Student: The target is a DksA C4-type domain-containing protein: MIDNKDLLEQFRRFIWQNKTANAIELSIETVDWNGSEPRLKYQVVKILPHDANEQQVEAAMQDLCANSNYFATCALCKKPELAGKMYDEYLCQRCAKSQ

The starting antibody Fv, numbered sequentially along each chain, is: VH: EVQLQQSGADLVKPGASVKLSCTASGFNVYGSYIHWVKQRPEQGLEWIGRIHFNTGDTKYDPKFQGKATITTDTSSNTAYLQLSSLTSEDTAVYYCASRKDITTAELAYWGQGTSVTVSS VL: DIQMTQSPASLSASVGETVTITCRASGNVGLLLAWYQQKQGKSPQLLVYSASDLADGVPSRFSGSGSGTQYSLKINSLQPEDFGSYYCQHYFGYPWTFGGGTKLEIK

This is the structural model for those sequences.
């Protein structure tokens, strides 16, 4: 079983942290398939108290990385990807084309 | 460490339905898929379909459309396989299986299997 | 849909021998090919994934190879615990399909 800390190393680049007066917001890149082209946007997916410490924020990010609604790993090239950019649940678009 | 515990053997009559269960432990089911596989004697392994545990999204082999229904209960970490309109062709051992984690696809963890016997 | 043709259906060998089981796909599966071992009365166990990668705890006497539509599982220096059934399976898109299996028996 891969550790959630190791998952965060792979997926951290997709997670944005924004601290406001009221909260710490974690946002992810998502893909909006409206028409023929994918469009990247950021969606707030976790809200923490504004005084959450680094360990609490890190734990929330690690839990988020295990969510296959947002993230995937290509079974062929092993690279991390957004779930919405995948060809299917297990294969990225580039690897699917090269077959 | 993942464990997939399946329900016990069933003896059922033709035309009836049966609902098999697969309960995961030691497993973060969040973002995971549960697959179902049929094994008849001398027929080998057949992939039935899979469900995304969190969203309930399903995929089936066309051969099992209308025969099999896969569902989940997230509160109990349990997936179900319902088989309808049973015939002798449905007599088999049924396995649930899952990938190791979000970074893999192949079936690394398997339940112990549930035997279903359809008596004529 | 991609079909897997596995050969031989049965195979007899002695402890210490080397055997090879083959699997042919009706279309390119892009190395997304697994091998499972199933002992009598037990669940399948993953041996190989991604065509050539050994699953955790699998002895190095097992090796997988191949690409495209042709794949093989090789077992060097057979041990008593290696006898049983072997299945290939592709996972390049749905539906997933298994080969017909190979029963490996003691000669």
């Amino acid at each position: 079983m891969i550790d959630n800390k190791d998952l965060l190393e792979q997926f951290r680049r997709f997670i944005w942290q924004n601290k406001t007066a009221n909260a710490i917001e974690l946002s992810i890149e998502t893909v909006d398939w409206n028409g023929s082209e994918p469009r990247l946007k950021y969606q707030v997916v976790k809200i923490l108290p504004h005084d959450a410490n680094e360990q609490q924020v890190e734990a929330a990010m690690q839990d988020l990385c295990a969510n296959s609604n947002y993230f995937a790993t290509c079974a062929l090239c092993k690279k991390p990807e957004l779930a919405g950019k995948m060809y299917d649940e297990y294969l990225c678009q580039r690897c699917a084309k090269s077959q | 460490e993942v464990q997939l515990q399946q329900s016990g053997a069933d003896l059922v009559k033709p035309g009836a339905s049966v609902k098999l269960s697969c309960t995961a432990s030691g497993f973060n089911v969040y973002g995971s898929y549960i697959h179902w596989v049929k094994q008849r004697p001398e027929q080998g392994l057949e992939w039935i379909g899979r469900i995304h545990f969190n969203t309930g999204d399903t995929k089936y082999d066309p051969k099992f459309q209308g025969k099999a229904t896969i569902t989940t209960d997230t509160s109990s970490n349990t997936a179900y396989l319902q088989l309808s309109s049973l015939t002798s062709e449905d007599t088999a051992v049924y396995y649930c299986a899952s990938r190791k984690d979000i970074t893999t696809a192949e079936l690394a963890y398997w339940g112990q299997g549930t035997s279903v016997t359809v008596s004529s | 849909d991609i079909q897997m043709t596995q050969s031989p259906a049965s195979l007899s060998a002695s402890v210490g021998e080397t055997v090879t089981i083959t699997c042919r796909a009706s279309g390119n599966v892009g190395l997304l090919l697994a091998w499972y071992q199933q002992k009598q009365g037990k669940s399948p166990q993953l041996l190989v994934y991604s065509a050539s990668d050994l699953a955790d705890g699998v002895p190095s006497r097992f090796s997988g190879s191949g690409s495209g539509t042709q794949y093989s599982l090789k077992i060097n220096s057979l041990q008593p615990e290696d006898f049983g059934s072997y299945y290939c399976q592709h996972y390049f898109g749905y539906p997933w399909t298994f080969g017909g299996g190979t029963k490996l028996e003691i000669k």

All structures and effects here are computed predictions, judged at the interface, rather than measurements.

What do heavy p.Tyr33Arg and p.Asp101Glu do?

Tutor: They give a predicted loss. In the starting design, heavy Tyr33 rests against target Glu89, and heavy Asp101 hydrogen-bonds to the backbone of target Ile2. The variant has no reliable pose, so its new contacts are unknown.

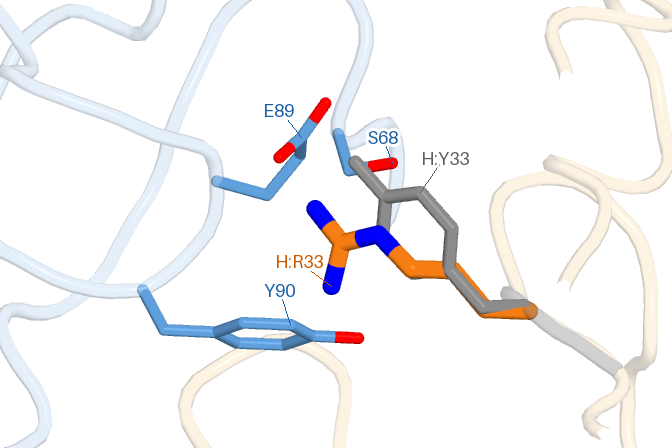
Heavy p.Tyr33Arg is overlaid on the earlier pose, old side chain gray and new orange, with target Ser68, Glu89 and Tyr90 blue. Only one of the repeated predictions is pictured each time, with dashes for its possible hydrogen bonds; a bond that most other predictions lack is treated as absent in the text.

Student: What about heavy p.Ser32Phe and p.Thr103Ser with light p.Ser50Asn?

Tutor: Computed binding is essentially unchanged, so the start remains the working design. Heavy Ser103 keeps target Thr73, loses Ile2 and hydrogen-bonds through its backbone to Lys78. Light Asn50 bonds to the backbone of target Ala75, while heavy position 32 makes no consistent contact either way. Light Leu31 and Leu32 lose some packing, perhaps offsetting the new bonds.

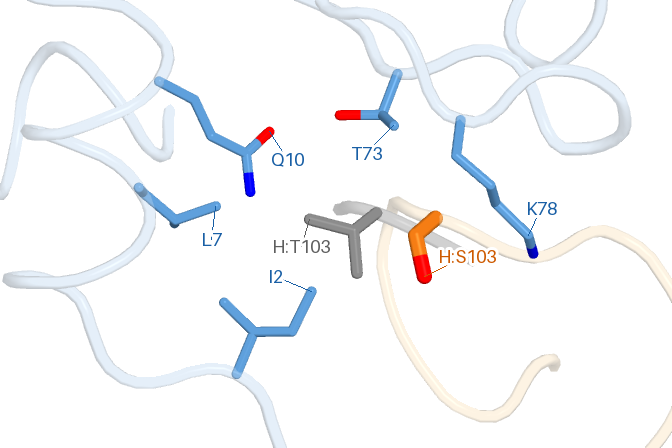
Heavy p.Thr103Ser appears with target Ile2, Thr73 and Lys78.

Student: And heavy p.Gly31Leu, p.Asn54Lys and p.Thr104Ser?

Tutor: Predicted affinity increases, and this becomes the working design. Heavy Leu31 trades glycine's backbone hydrogen bond to target Ser68 for packing against Asn4, Leu8 and Ala66. Heavy Lys54, replacing a scarcely engaged asparagine, forms a salt bridge with target Asp63 and lies along Ala66 and Asn67. Heavy Ser104 only grazes the target. Added packing and charge pairing plausibly help, though no substitution is tested alone.

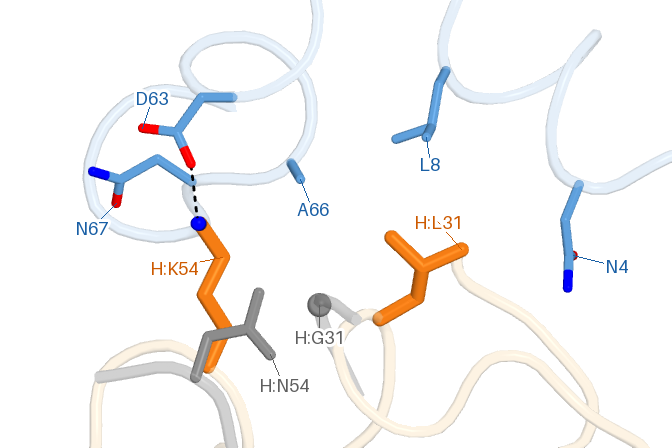
Heavy p.Gly31Leu and p.Asn54Lys appear in the new pose with target Asn4, Leu8, Asp63, Ala66 and Asn67.

Student: How do heavy p.Tyr33Asn and p.Ile102Tyr fare?

Tutor: The modelled interaction gets much weaker. In the working design, heavy Tyr33 hydrogen-bonds to target Glu89, and heavy Ile102 nestles against the target's helical Leu7 and Phe11. Tyrosine may be too bulky for that hydrophobic patch, but the new pose is uncertain and either substitution could be responsible.

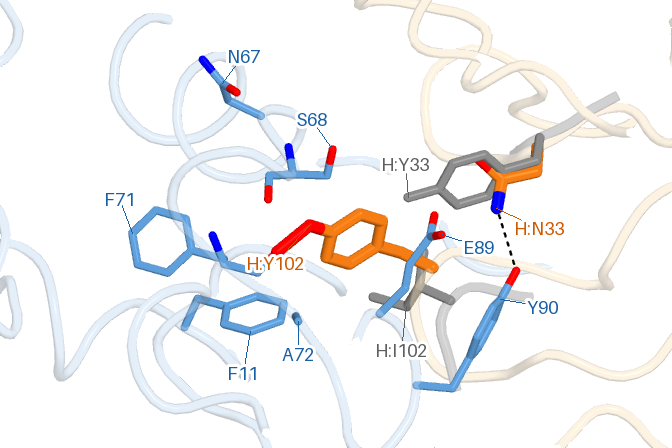
Heavy p.Ile102Tyr and p.Tyr33Asn appear with target Phe11, Ser68, Glu89 and Tyr90.

Student: What of heavy p.Thr103Val with light p.Phe92Tyr and p.Gly93Gln?

Tutor: That is a large predicted loss. Heavy Thr103 contacts target Leu7, Thr73 and Lys78, light Phe92 meets target Tyr87 and Leu91, and the backbone of light Gly93 bonds to target Asp88. Replacing glycine might strain that backbone, but there is no dependable pose to confirm it.

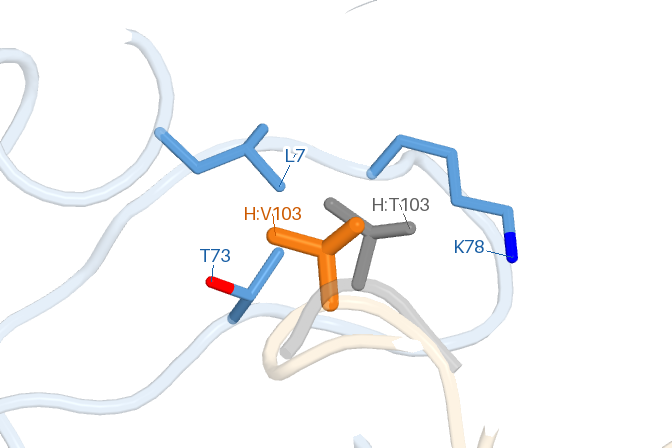
Heavy p.Thr103Val is overlaid near target Leu7, Thr73 and Lys78.

Student: And heavy p.Thr55Ser with light p.Tyr94Gln?

Tutor: Computed binding goes down sharply. Heavy Thr55 only brushes the target, whereas light Tyr94 lies against target Glu89 and hydrogen-bonds to it and Tyr90. Losing that ring and hydroxyl seems the likelier cause, although the variant's contacts are unresolved.

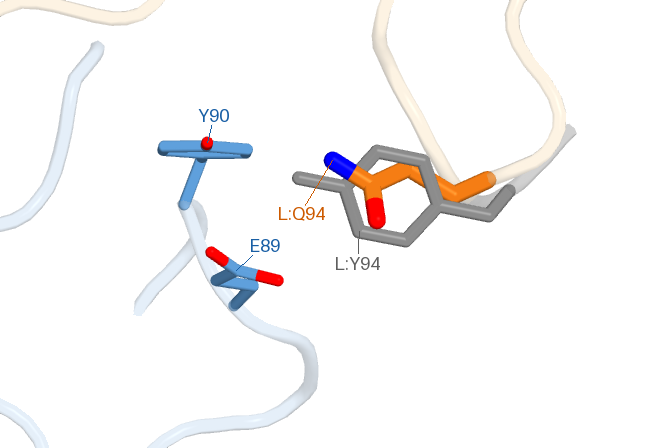
Light p.Tyr94Gln is overlaid near target Glu89 and Tyr90.

Student: What happens with heavy p.Tyr33Phe and light p.Phe92Val?

Tutor: They are predicted to diminish binding greatly. Heavy Phe33 lacks the hydroxyl for bonding to target Glu89, and light Val92 offers less surface for target Tyr87 and Leu91. Either could matter, as the model cannot place this variant reliably.

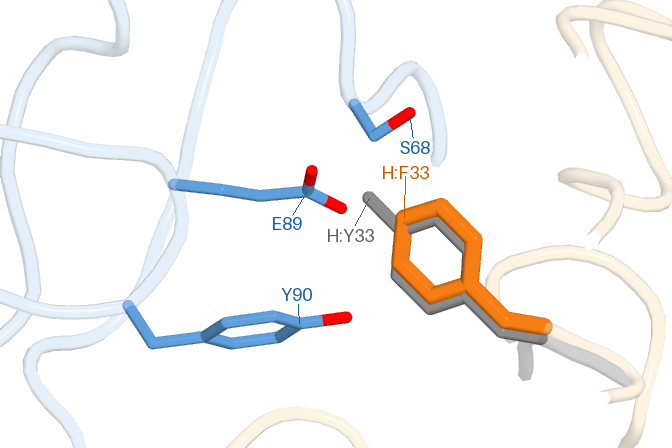
Heavy p.Tyr33Phe is overlaid near target Ser68, Glu89 and Tyr90.

Student: How about heavy p.Asn28His with light p.Tyr94Val?

Tutor: Predicted affinity decreases. Heavy Asn28 hardly reaches target Asn4, while valine cannot reproduce the side-chain hydrogen bonding of light Tyr94. The pose is doubtful, but two losses involving this tyrosine suggest it suits target Glu89 and Tyr90.

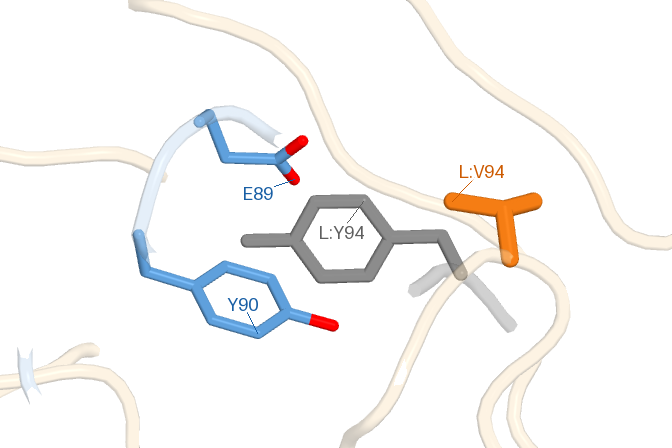
Light p.Tyr94Val appears with target Glu89 and Tyr90.

Student: And heavy p.Tyr33Phe with light p.Leu32Lys?

Tutor: The modelled interaction gets far weaker. Light Leu32 sits against target Leu76, a nonpolar partner that probably suits a charge poorly. However, heavy Tyr33 also loses its hydroxyl again, and no trustworthy pose separates the effects.

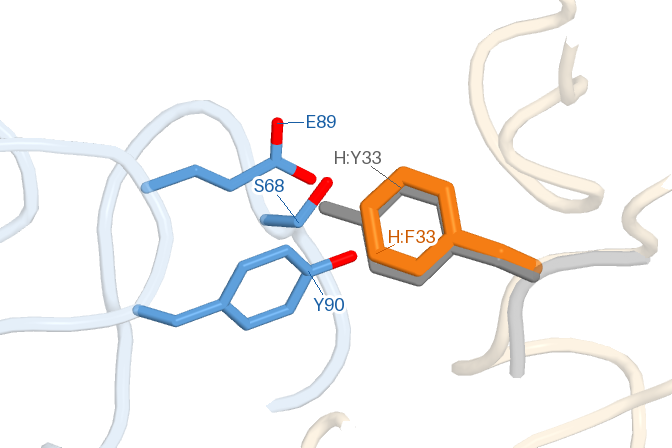
Heavy p.Tyr33Phe is superimposed beside target Ser68, Glu89 and Tyr90.

Student: What do heavy p.Thr103Pro and light p.Tyr49Met do?

Tutor: They bring a steep predicted loss. The backbone of heavy Thr103 hydrogen-bonds to target Lys78, which light framework residue Tyr49 merely skims. Proline restricts the backbone and lacks an amide hydrogen, so it may distort the loop, though the resulting arrangement is unclear.

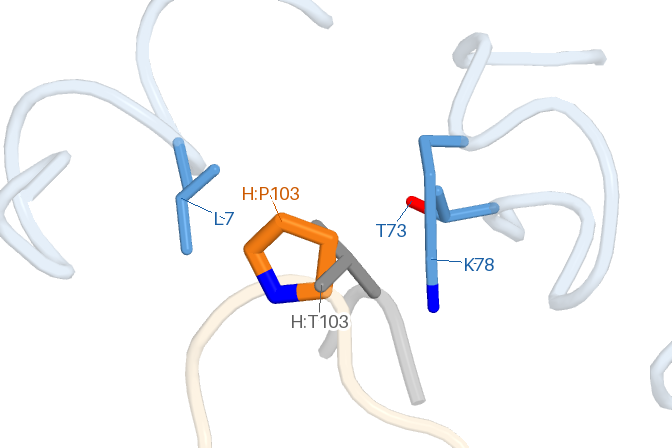
Heavy p.Thr103Pro is overlaid near target Leu7, Thr73 and Lys78.

Student: What about heavy p.His52Lys with light p.Gly30Tyr?

Tutor: Computed binding goes up, and both join the working design. Where histidine made only glancing contact, heavy Lys52 hydrogen-bonds to target Ser68 and forms a salt bridge with Glu89. Light Tyr30 reaches surface that glycine could not, covering target Tyr87, Leu91 and Ala96 and hydrogen-bonding to Tyr87. Together these apparently outweigh heavy Ile102 losing contact with target Phe11.

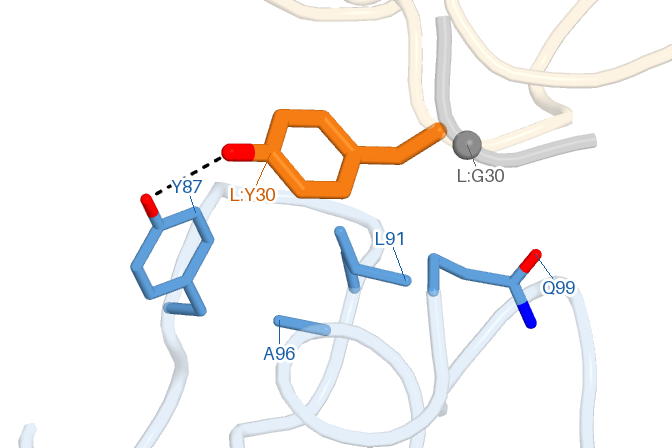
Light p.Gly30Tyr appears with target Tyr87, Leu91, Ala96 and Gln99.

Student: And heavy p.Tyr30Leu and p.Asp101Gly with light p.Leu31Val?

Tutor: Predicted affinity decreases greatly. Heavy Tyr30 is marginal in the working design, but heavy Asp101 contacts target Ile2, and light Leu31 spans target Leu76 and Gln99. Glycine could loosen its loop and valine could fall short, but without a credible pose these remain guesses.

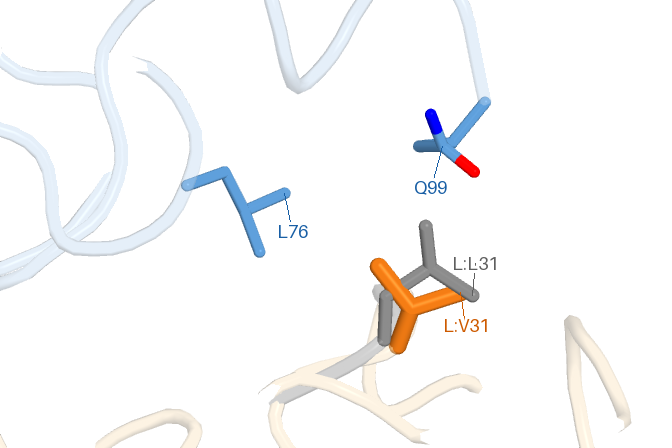
Light p.Leu31Val is overlaid near target Leu76 and Gln99.

Student: How do heavy p.Phe27Tyr and light p.Leu32Ile fare?

Tutor: Computed binding drops a long way. Heavy Phe27 has no lasting target contact, while light Leu32 now touches target Leu76 and Tyr90. Isoleucine branches nearer the backbone and may fit poorly, though the pose is unreliable and an indirect effect of heavy Tyr27 remains possible.

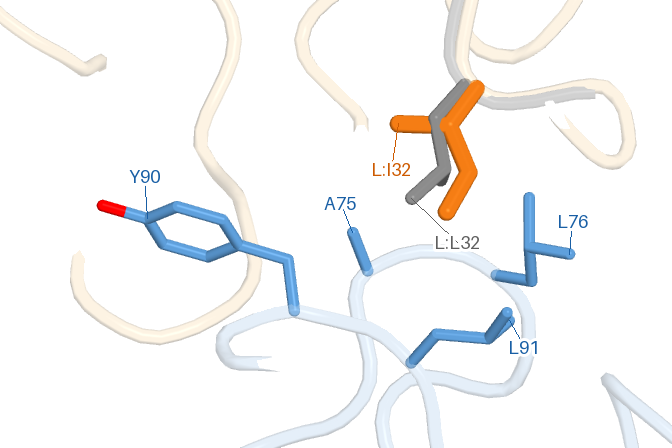
Light p.Leu32Ile is overlaid near target Leu76 and Tyr90.

Student: What of heavy p.Tyr33Asn with light p.Asp53Asn?

Tutor: The pair is predicted to boost binding and enters the working design. Heavy Asn33 hydrogen-bonds to target Tyr90, which the tyrosine by this stage only leans against, and heavy Asp57 gains a bond to target Asn69. Light position 53 has no regular contact before or after. The earlier loss involving heavy Asn33 may therefore reflect its partner, heavy p.Ile102Tyr, or the different surrounding sequence.

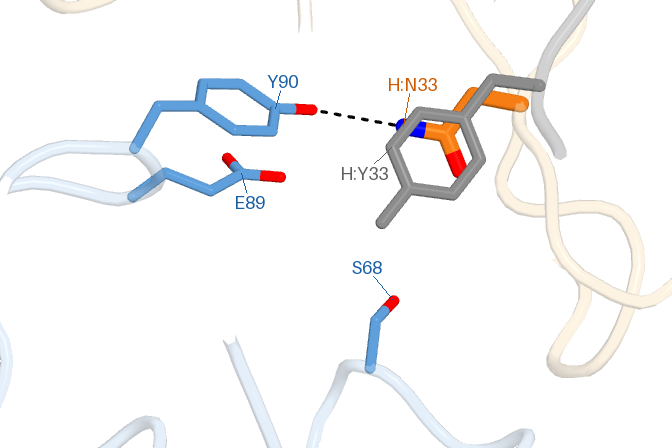
Heavy p.Tyr33Asn appears with target Ser68, Glu89 and Tyr90.

Student: And heavy p.Lys52Asn with light p.Leu32Val?

Tutor: The modelled interaction gets much weaker. Heavy Lys52 now hydrogen-bonds to target Asn69, and light Leu32 still meets target Leu76 and Tyr90. Both replacements are shorter and may not reach, although their placement is uncertain.

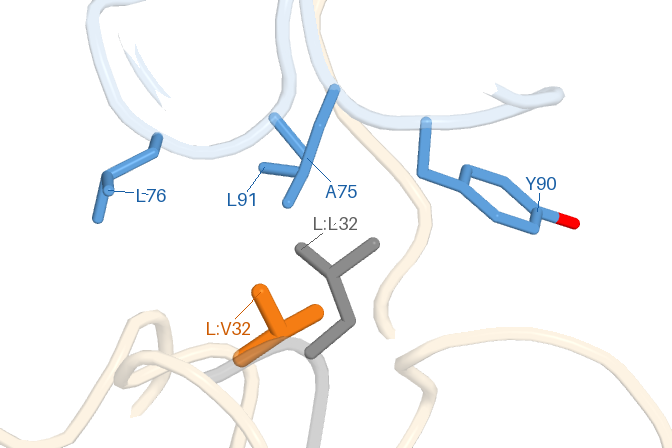
Light p.Leu32Val appears with target Leu76 and Tyr90.

Student: Which design is best overall?

Tutor: The working design, with a large predicted gain over the start. It carries heavy p.Gly31Leu, p.Tyr33Asn, p.His52Lys, p.Asn54Lys and p.Thr104Ser, plus light p.Gly30Tyr and p.Asp53Asn.

Its sequence is: VH: EVQLQQSGADLVKPGASVKLSCTASGFNVYLSNIHWVKQRPEQGLEWIGRIKFKTGDTKYDPKFQGKATITTDTSSNTAYLQLSSLTSEDTAVYYCASRKDITSAELAYWGQGTSVTVSS VL: DIQMTQSPASLSASVGETVTITCRASGNVYLLLAWYQQKQGKSPQLLVYSASNLADGVPSRFSGSGSGTQYSLKINSLQPEDFGSYYCQHYFGYPWTFGGGTKLEIK

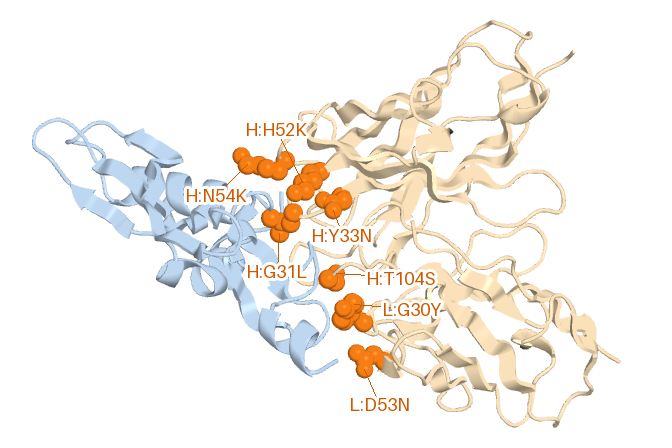
The final complex shows the target pale blue, the binder pale orange and the substituted side chains as orange spheres.

Student: What does this target want from a binder?

Tutor: On the heavy chain, the predictions favor positive charges facing acids: Arg50 with target Glu89, and Lys54 with target Asp63. They also favor hydrogen-bonding side chains, with heavy Asn33 at target Tyr90 and heavy Lys52 and Asp57 at target Asn69. Aliphatic heavy Leu31 and Ile102 cover the target helices at Ala66, Leu7 and Phe11.

On the light chain, they favor aromatics: Tyr30 and Phe92 around target Tyr87 and Leu91, and Tyr94 and Trp96 at target Glu89 and Tyr90. Leucines at light positions 31 and 32 suit target Leu76.

They argue against charging, shortening or reshaping light Leu32, replacing light Phe92, Gly93 or Tyr94, enlarging heavy Ile102, or putting proline or valine at heavy position 103. Each caution is an inference, because every variant combines substitutions.